The target was Mediator of RNA polymerase II transcription subunit 31: MSEIQSLPTVTNQSLDTEKSEPKYGGFTRFEIELEFVQALASPLYLNYLASQKYFENPAFIAYLKYLQYWTNPLYVKYLLYPGPTLRNLELLQEESFRKDILSPEIMRIMIEEGIKKGAEGPGKK

The starting binder was a 114-residue nanobody: DVQLQESGGGLVQAGGSLRLSCAASGSIFFQIITGWWRQAPGKEREFVARITFDGRITLADSVKGRFTISIDSAENTLALQMNRLKPEDTAVYYCFALFLPPYWGQGTQVTVSS

A model of the two together, with the target as the first chain:
Amino acid sequence: MSEIQSLPTVTNQSLDTEKSEPKYGGFTRFEIELEFVQALASPLYLNYLASQKYFENPAFIAYLKYLQYWTNPLYVKYLLYPGPTLRNLELLQEESFRKDILSPEIMRIMIEEGIKKGAEGPGKK
Amino acid sequence: DVQLQESGGGLVQAGGSLRLSCAASGSIFFQIITGWWRQAPGKEREFVARITFDGRITLADSVKGRFTISIDSAENTLALQMNRLKPEDTAVYYCFALFLPPYWGQGTQVTVSS
Repeated sequence: MSEIQSLPTVTNQSLDTEKSEPKYGGFTRFEIELEFVQALASPLYLNYLASQKYFENPAFIAYLKYLQYWTNPLYVKYLLYPGPTLRNLELLQEESFRKDILSPEIMRIMIEEGIKKGAEGPGKK
Repeated sequence: DVQLQESGGGLVQAGGSLRLSCAASGSIFFQIITGWWRQAPGKEREFVARITFDGRITLADSVKGRFTISIDSAENTLALQMNRLKPEDTAVYYCFALFLPPYWGQGTQVTVSS
């Protein structure tokens, strides 16, 4: 069984009183999980995870379920692309979606959709 | 597993420059966070710089304006350009890649003389 490495505990980096939180090389669990969850919006990253058989590991699927806490309004505000990010995070709970990620045709479609959304996305330069 | 190897350390005069490189055995492009940490004698390991999968960069306040971090995906290397070095920058510098599981390099010594 492939075990997911210990993840950092989420902490508020603006406050020194949070020194009791474990850190992963000086990153809080919140910082690590924020970056990981945002990567899930990338079709290329999803395809990479699938090609490396991460979705065949039940512990990894359980971890993705745990990450659903990013749907909470307190956490959504930190996401650069909340729509695509949270949609993919939810869809990854479906086996059919995880299989679709391996399909070159579906990946091409998702990549094309991502390009269009990026052009219309958050409206940032 | 990804293995990391630092290079480019050495002795330099204050005000000088060094460029550290970190070569990876696996794809550095697919690491969620890559970056640099340093540890001076008698001190705890200190964050220096990081870059995320989508290219967002964070630098420690103590090195902003002096250090630059970059990834060369074609060469599969992470780099730290260190300019205007100070004696306080003396440390062993470690490259770091965070995915599942996290990976660390062996470290490279940077010494900045007065």

The site lay mainly on the target's helices, where Ile32, Phe36, Tyr45, Tyr48 and their neighbours formed an aromatic, hydrophobic surface beside acidic Glu35. An adjoining target loop contributed Tyr24, Gly25 and Phe27. Numbering here is sequential along each chain and follows no antibody scheme.

All structures and binding outcomes here were computed, and none was measured. Each mutant was built from and compared with the current lead, initially the starting nanobody, which had no reliable placement on the target.

## Mutant 1: positions 53 and 96

For the mutant with p.Phe53Arg in CDR2 and p.Phe96Leu in CDR3, predicted binding deteriorated. One aromatic ring became a charged side chain and the other a smaller aliphatic one. Neither binder was placed reliably, so contacts could not explain the decline.

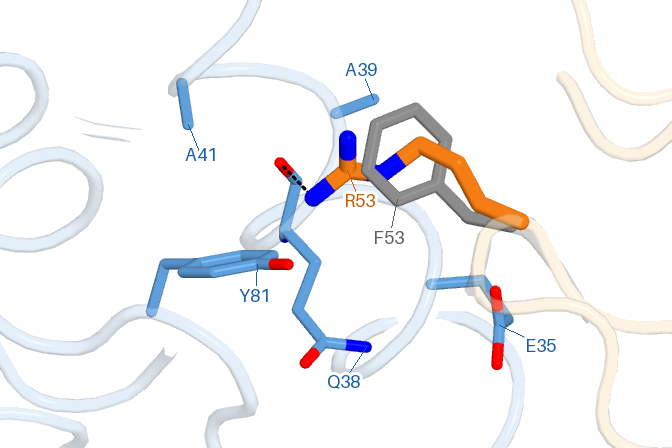
Binder p.Phe53Arg near target Glu35, Gln38 and Ala39, with the old binder laid onto the new pose (old side chain gray, new orange, target residues blue). Only one of the repeated predictions is pictured each time, with dashes for its possible hydrogen bonds; the text follows the consensus of the predictions, so the two can differ.

## Mutant 2: positions 50 and 99

Together, p.Arg50Tyr in CDR2 and p.Phe99Tyr in CDR3 were predicted to impair binding. The first removed a positive charge and the second added a hydroxyl to a nonpolar ring. The binding mode remained uncertain, leaving no structural explanation.

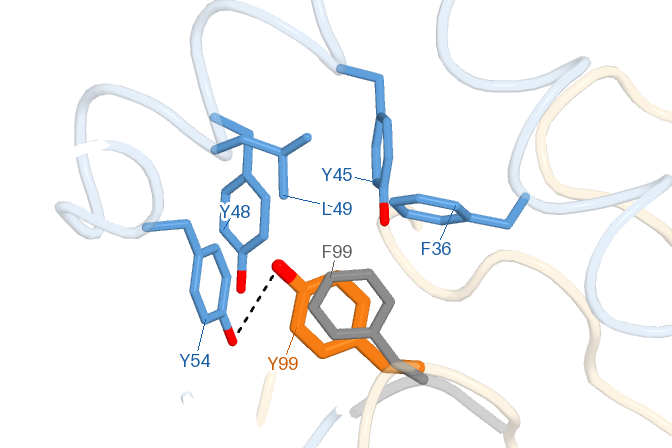
Binder p.Phe99Tyr with target Phe36, Tyr45, Leu49 and Tyr54.

## Mutant 3: positions 56 and 102

Consider p.Arg56Ile in CDR2 with p.Pro102Tyr in CDR3, which worsened modelled binding. A charge gave way to a branched hydrocarbon, and a rigid proline to a large aromatic. Again there were no trustworthy contacts to interpret.

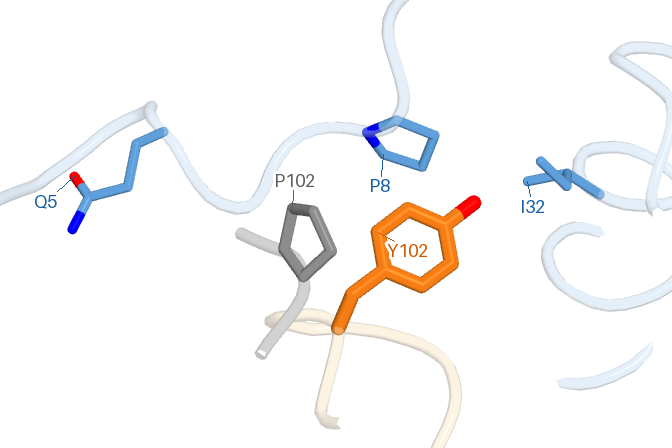
Binder p.Pro102Tyr with target Gln5, Pro8 and Ile32.

## Mutant 4: position 54

In the p.Asp54Ala mutant, predicted recognition of the target was better. A credible pose emerged, with Ala54 in CDR2 just grazing target Glu35, Gln38 and Leu80. Alanine offered little contact of its own, so the likely benefit was removing a carboxylate that would have been repelled by target Glu35. This mutant became the current lead.

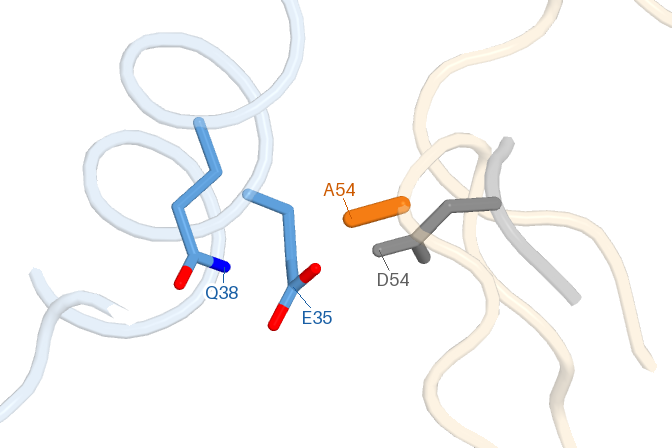
Binder p.Asp54Ala with target Glu35 and Gln38.

## Mutant 5: positions 32 and 56

The pair p.Ile32Tyr in CDR1 and p.Arg56Ile in CDR2 amounted to a large downgrade in predicted binding. Binder Ile32 had rested against target Glu35, Phe36 and Tyr45, while Arg56 formed a salt bridge to that glutamate. The mutant lost its defined pose, perhaps through crowding by tyrosine, loss of the charge pair, or both.

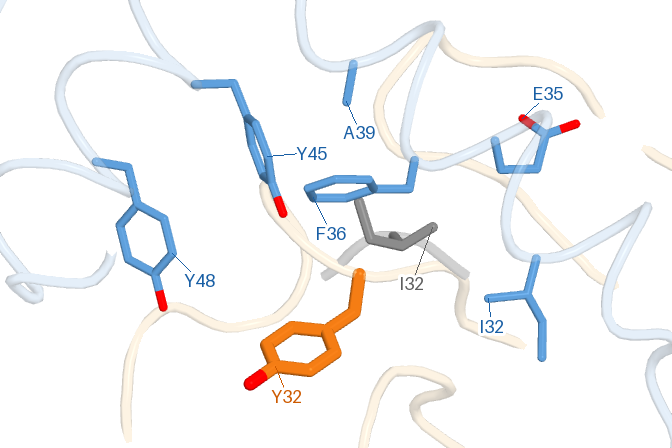
Binder p.Ile32Tyr, laid onto the earlier pose, with target Glu35, Phe36 and Tyr45.

## Mutant 6: positions 53 and 96

For the mutant with p.Phe53Val and p.Phe96Tyr, computed binding deteriorated sharply. Binder Phe53 had covered target Ala39, Ser42 and Tyr45, and Phe96 had met target Phe27. No dependable pose survived. Valine may have been too short to replace the ring, or the added hydroxyl poorly accommodated.

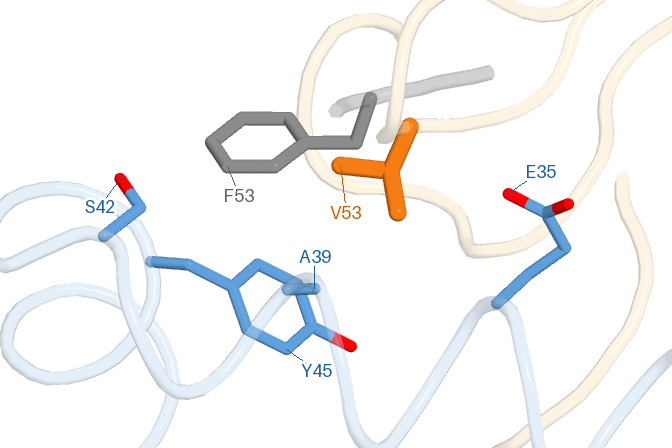
Binder p.Phe53Val with target Ala39, Ser42 and Tyr45.

## Mutant 7: positions 32 and 56

Combining p.Ile32Arg and p.Arg56Ser was predicted to impair binding severely. The binder could no longer be placed with confidence. In the earlier arrangement, arginine would have brought a charge against target Phe36 and Tyr45, and serine could not have kept the salt bridge to target Glu35. Either could have been costly.

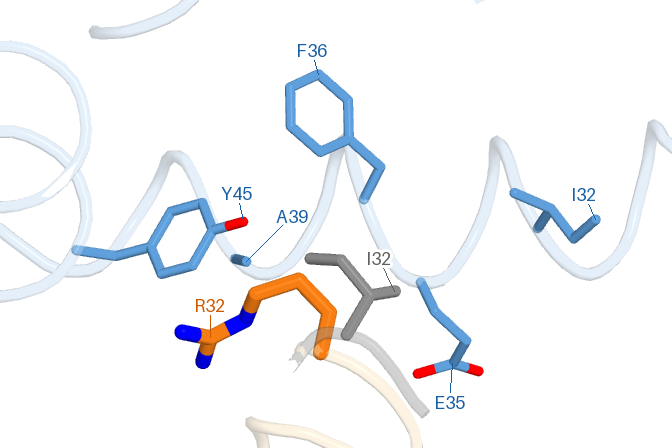
Binder p.Ile32Arg, laid onto the earlier pose, with target Glu35, Phe36 and Tyr45.

## Mutant 8: positions 53 and 98

Consider p.Phe53Tyr in CDR2 with p.Leu98Ile in CDR3, which improved predicted binding. Binder Tyr53 kept the ring's contacts with target Ala39, Ser42 and Tyr45 and added a hydrogen bond to that serine. Binder Ile98 still met target Ile32 and, in a shifted pose, also reached target Phe27. Both conservative replacements plausibly helped, and both passed into the current lead.

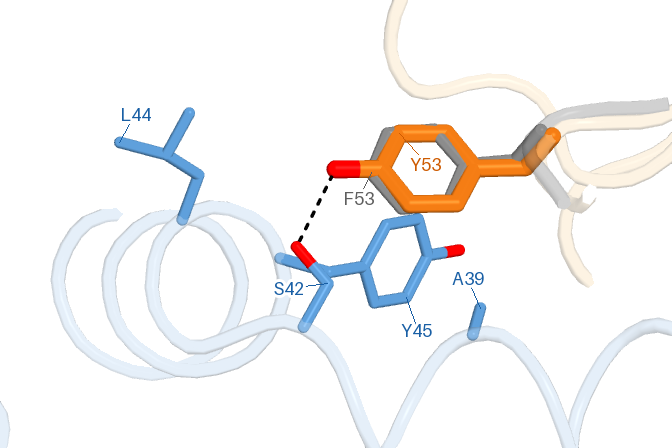
Binder p.Phe53Tyr with target Ala39, Ser42 and Tyr45.

## Mutant 9: positions 32 and 52

With p.Ile32Val in CDR1 and p.Thr52Lys in CDR2, modelled recognition was far poorer. As the pose moved, binder residue 32 kept target Phe36 but exchanged target Tyr45 for Glu35. Binder Lys52 made a salt bridge to that glutamate in place of threonine's hydrogen bond. The charge pair looked reasonable, which cast suspicion on the smaller valine without isolating it.

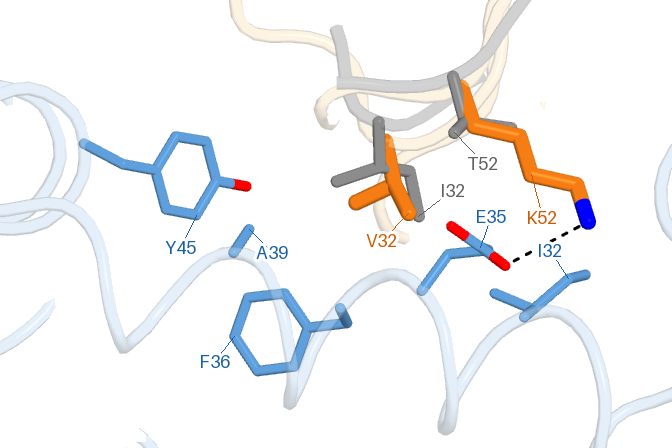
Binder p.Ile32Val and p.Thr52Lys with target Glu35, Phe36 and Tyr45.

## Mutant 10: positions 52 and 101

The pair p.Thr52Lys in CDR2 and p.Pro101Gly in CDR3 was an upgrade to predicted binding. Lysine again traded the hydrogen bond to target Glu35 for a salt bridge, and now also lay against target Phe27. Binder residue 101 made no lasting contact before or after, although glycine may have relaxed the loop.

The pose adjusted, bringing binder Ser27 onto target Tyr48 and binder Phe99 onto target Phe36. Meanwhile binder Ile32 left target Tyr45, and Arg56 gave up its salt bridge, so lysine apparently took over as the glutamate's partner. The replacements' contributions could not be separated, and both joined the current lead.

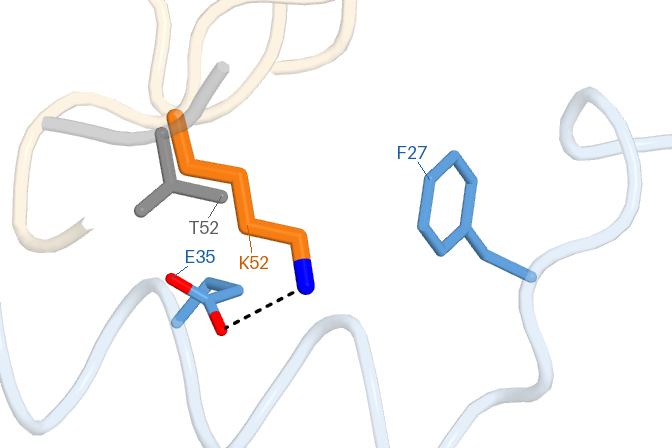
Binder p.Thr52Lys with target Phe27 and Glu35.

## Mutant 11: positions 32 and 99

For the mutant with p.Ile32Glu and p.Phe99Asp, predicted binding deteriorated greatly. Binder Ile32 had nestled against target Ile32, Glu35 and Phe36, and Phe99 among target Phe36, Tyr45, Leu49 and Tyr54. No convincing pose remained, probably because burying carboxylates on a greasy surface beside a glutamate was too costly.

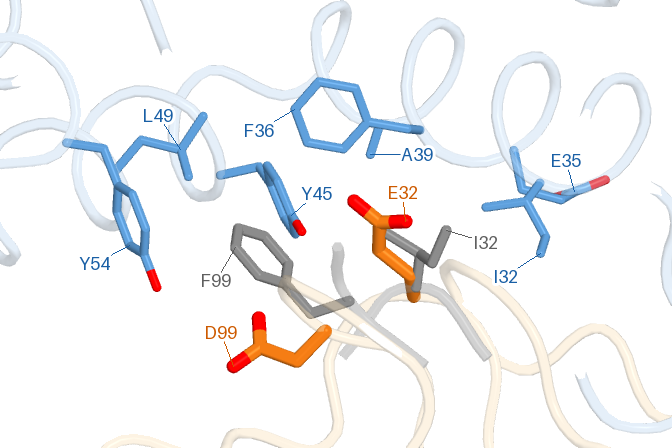
Binder p.Ile32Glu and p.Phe99Asp, laid onto the earlier pose, with target Glu35, Phe36, Tyr45 and Leu49.

## Mutant 12: positions 32 and 54

Together, p.Ile32Val and p.Ala54Leu were predicted to impair binding. The pose shifted, and valine retained target Glu35 and Phe36 but lost target Ile32. Leucine met target Gln38, as alanine had, gaining no new partner for its bulk. Thinner packing at binder position 32 was again a plausible cause.

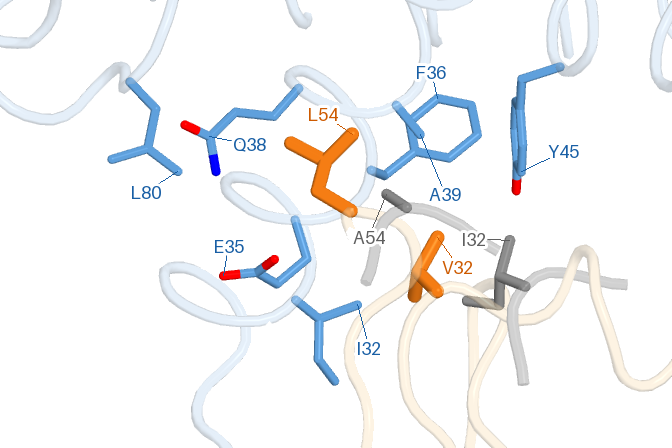
Binder p.Ile32Val and p.Ala54Leu with target Ile32, Glu35, Phe36 and Gln38.

## Mutant 13: position 96

Consider p.Phe96Ala, which greatly worsened modelled binding. The ring had lain against target Tyr24 and Gly25, whereas alanine held no consistent contact, and binder Ile33 also lost touch with target Glu35. This lone replacement showed that Phe96 mattered, presumably by anchoring CDR3 on the target's loop.

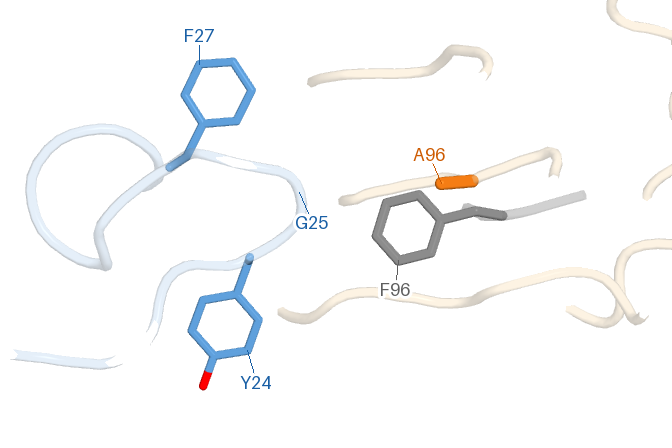
Binder p.Phe96Ala with target Tyr24, Gly25 and Phe27.

## Mutant 14: positions 27 and 99

With p.Ser27Thr in CDR1 and p.Phe99Tyr in CDR3, predicted recognition was much poorer. Adding just a methyl and a hydroxyl left the placement unresolved. Threonine may have fitted badly where serine had touched target Tyr48, or the hydrophobic cluster around target Phe36 and Leu49 may have disfavored a polar tip on the ring.

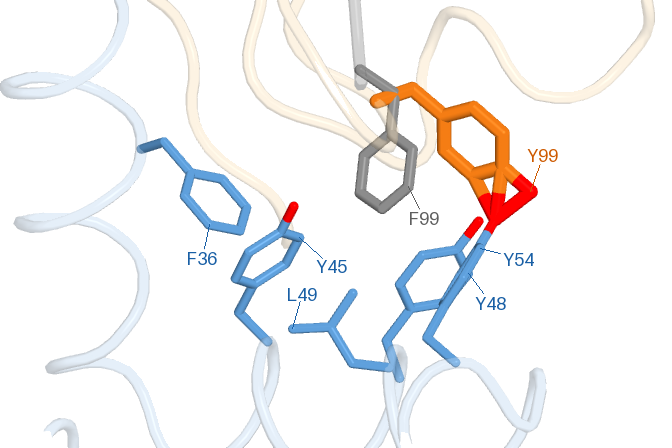
Binder p.Phe99Tyr with target Phe36, Tyr45, Tyr48, Leu49 and Tyr54.

## Mutant 15: positions 98 and 102

The CDR3 pair p.Ile98Met and p.Pro102Tyr was a major downgrade in computed binding. Methionine kept target Ile32 but lost target Tyr24, which the new tyrosine touched as proline had. In the altered pose, binder Ile32 exchanged target Ile32 for Tyr45, Lys52 left target Phe27, and Leu100 gained target Phe36. The longer side chains may have displaced the binder from a better fit.

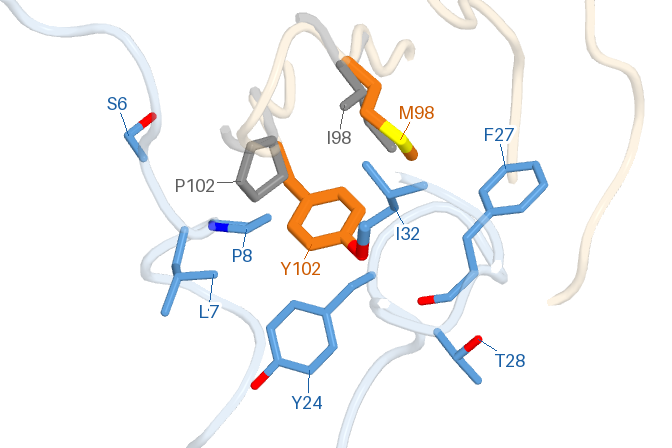
Binder p.Ile98Met and p.Pro102Tyr near target Tyr24, Phe27 and Ile32, with the old binder laid onto the new pose.

## Mutant 16: positions 27 and 54

For the mutant with p.Ser27Met and p.Ala54Ser, predicted binding fell steeply. Binder Ser27 had contacted target Tyr48, and Ala54 target Gln38, but the mutant had no reliable orientation. Methionine's bulk or serine's polarity could have interfered; the contacts did not settle which.

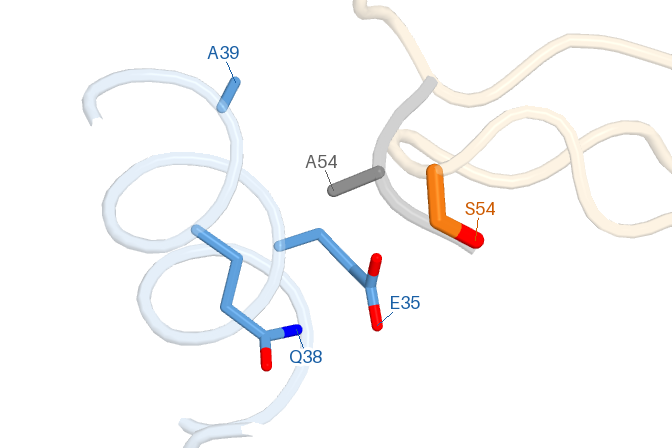
Binder p.Ala54Ser, laid onto the earlier pose, with target Glu35, Gln38 and Ala39.

## Mutant 17: positions 52 and 102

The reversion p.Lys52Thr, combined with p.Pro102Leu, was predicted to impair binding. Threonine recovered its hydrogen bond to target Glu35, and binder Arg56 resumed the salt bridge. Leucine touched target Gly25 instead of Tyr24.

Binder Ile32 traded target Ile32 for Tyr45 and Ile98 regained target Phe27, while Ser27 lost target Tyr48 and Phe96 lost target Gly25. Older contacts thus returned despite binder Gly101, suggesting that lysine supported the newer arrangement, though leucine may have contributed to the decline.

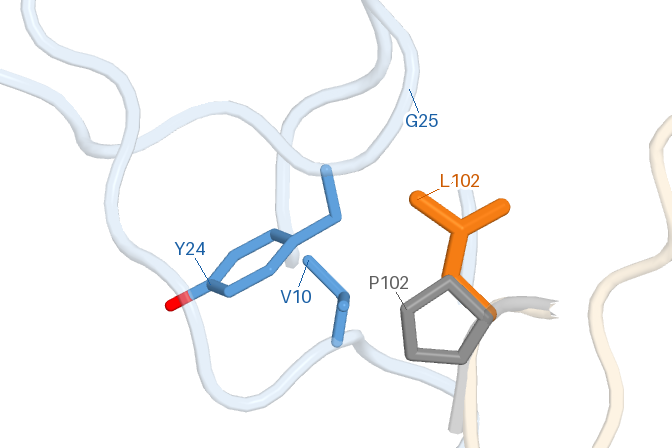
Binder p.Pro102Leu near target Val10, Tyr24 and Gly25, with the old binder laid onto the new pose.

## Mutant 18: position 101

Consider p.Gly101Asp, which left predicted binding about the same. Neither residue engaged the target persistently, which probably explained why a charge was tolerated. Binder Lys52 lost its contact with target Phe27 at no evident cost. The current lead kept glycine.

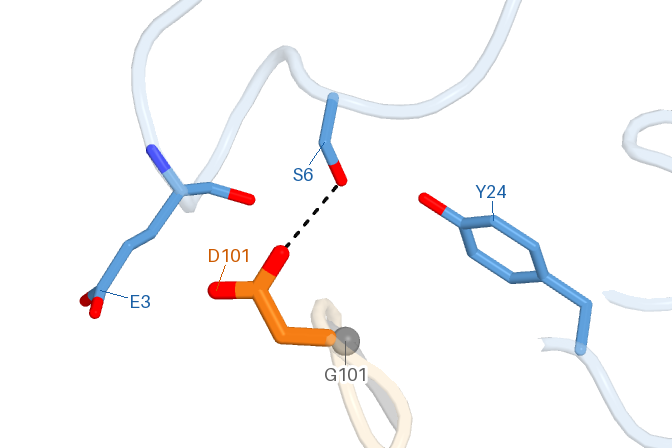
Binder p.Gly101Asp with target Glu3, Ser6 and Tyr24.

## What the target wanted

The best design was mutant 10, carrying p.Thr52Lys, p.Phe53Tyr, p.Asp54Ala, p.Leu98Ile and p.Pro101Gly: DVQLQESGGGLVQAGGSLRLSCAASGSIFFQIITGWWRQAPGKEREFVARIKYAGRITLADSVKGRFTISIDSAENTLALQMNRLKPEDTAVYYCFAIFLGPYWGQGTQVTVSS

Its predicted binding was far better than that of the starting nanobody, and its interface was modelled with moderate confidence.

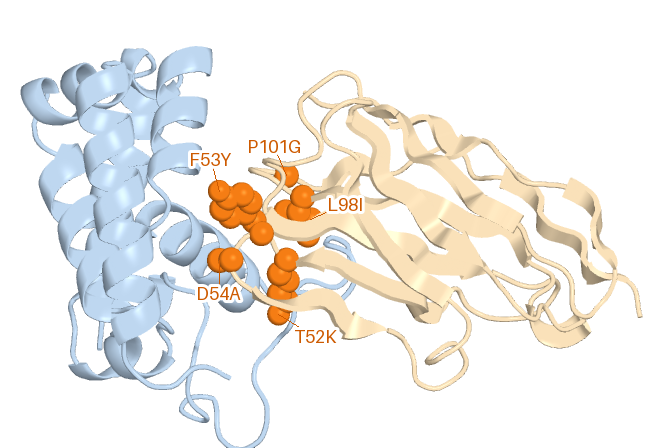
The whole final complex, with the target pale blue, the binder pale orange and side chains that differ from the start as orange spheres.

The predictions favored closely fitted hydrophobic side chains on the target's helices: isoleucine at binder position 32 and phenylalanine at 99, both against target Phe36. On the target's loop they favored binder Phe96, accompanied by compact Ile98 and Pro102 at target Tyr24. Binder Phe30, Ile33, Leu100 and framework Trp37 also made contacts but were never varied.

In CDR2, the preferred combination was lysine at 52 to pair with target Glu35, tyrosine at 53 to pack and hydrogen-bond at target Ser42, and a small, neutral alanine at 54. Elsewhere, serine remained the best residue tried at binder position 27, while 101 accepted either glycine or aspartate.

The clearest things to avoid were aspartate at binder position 54 and trimming Phe96 to alanine, each isolated by a single replacement. Paired replacements argued more tentatively against charge or altered size at 32, added polarity at 99, loss of the ring at 53, and extra bulk at 27 or 102.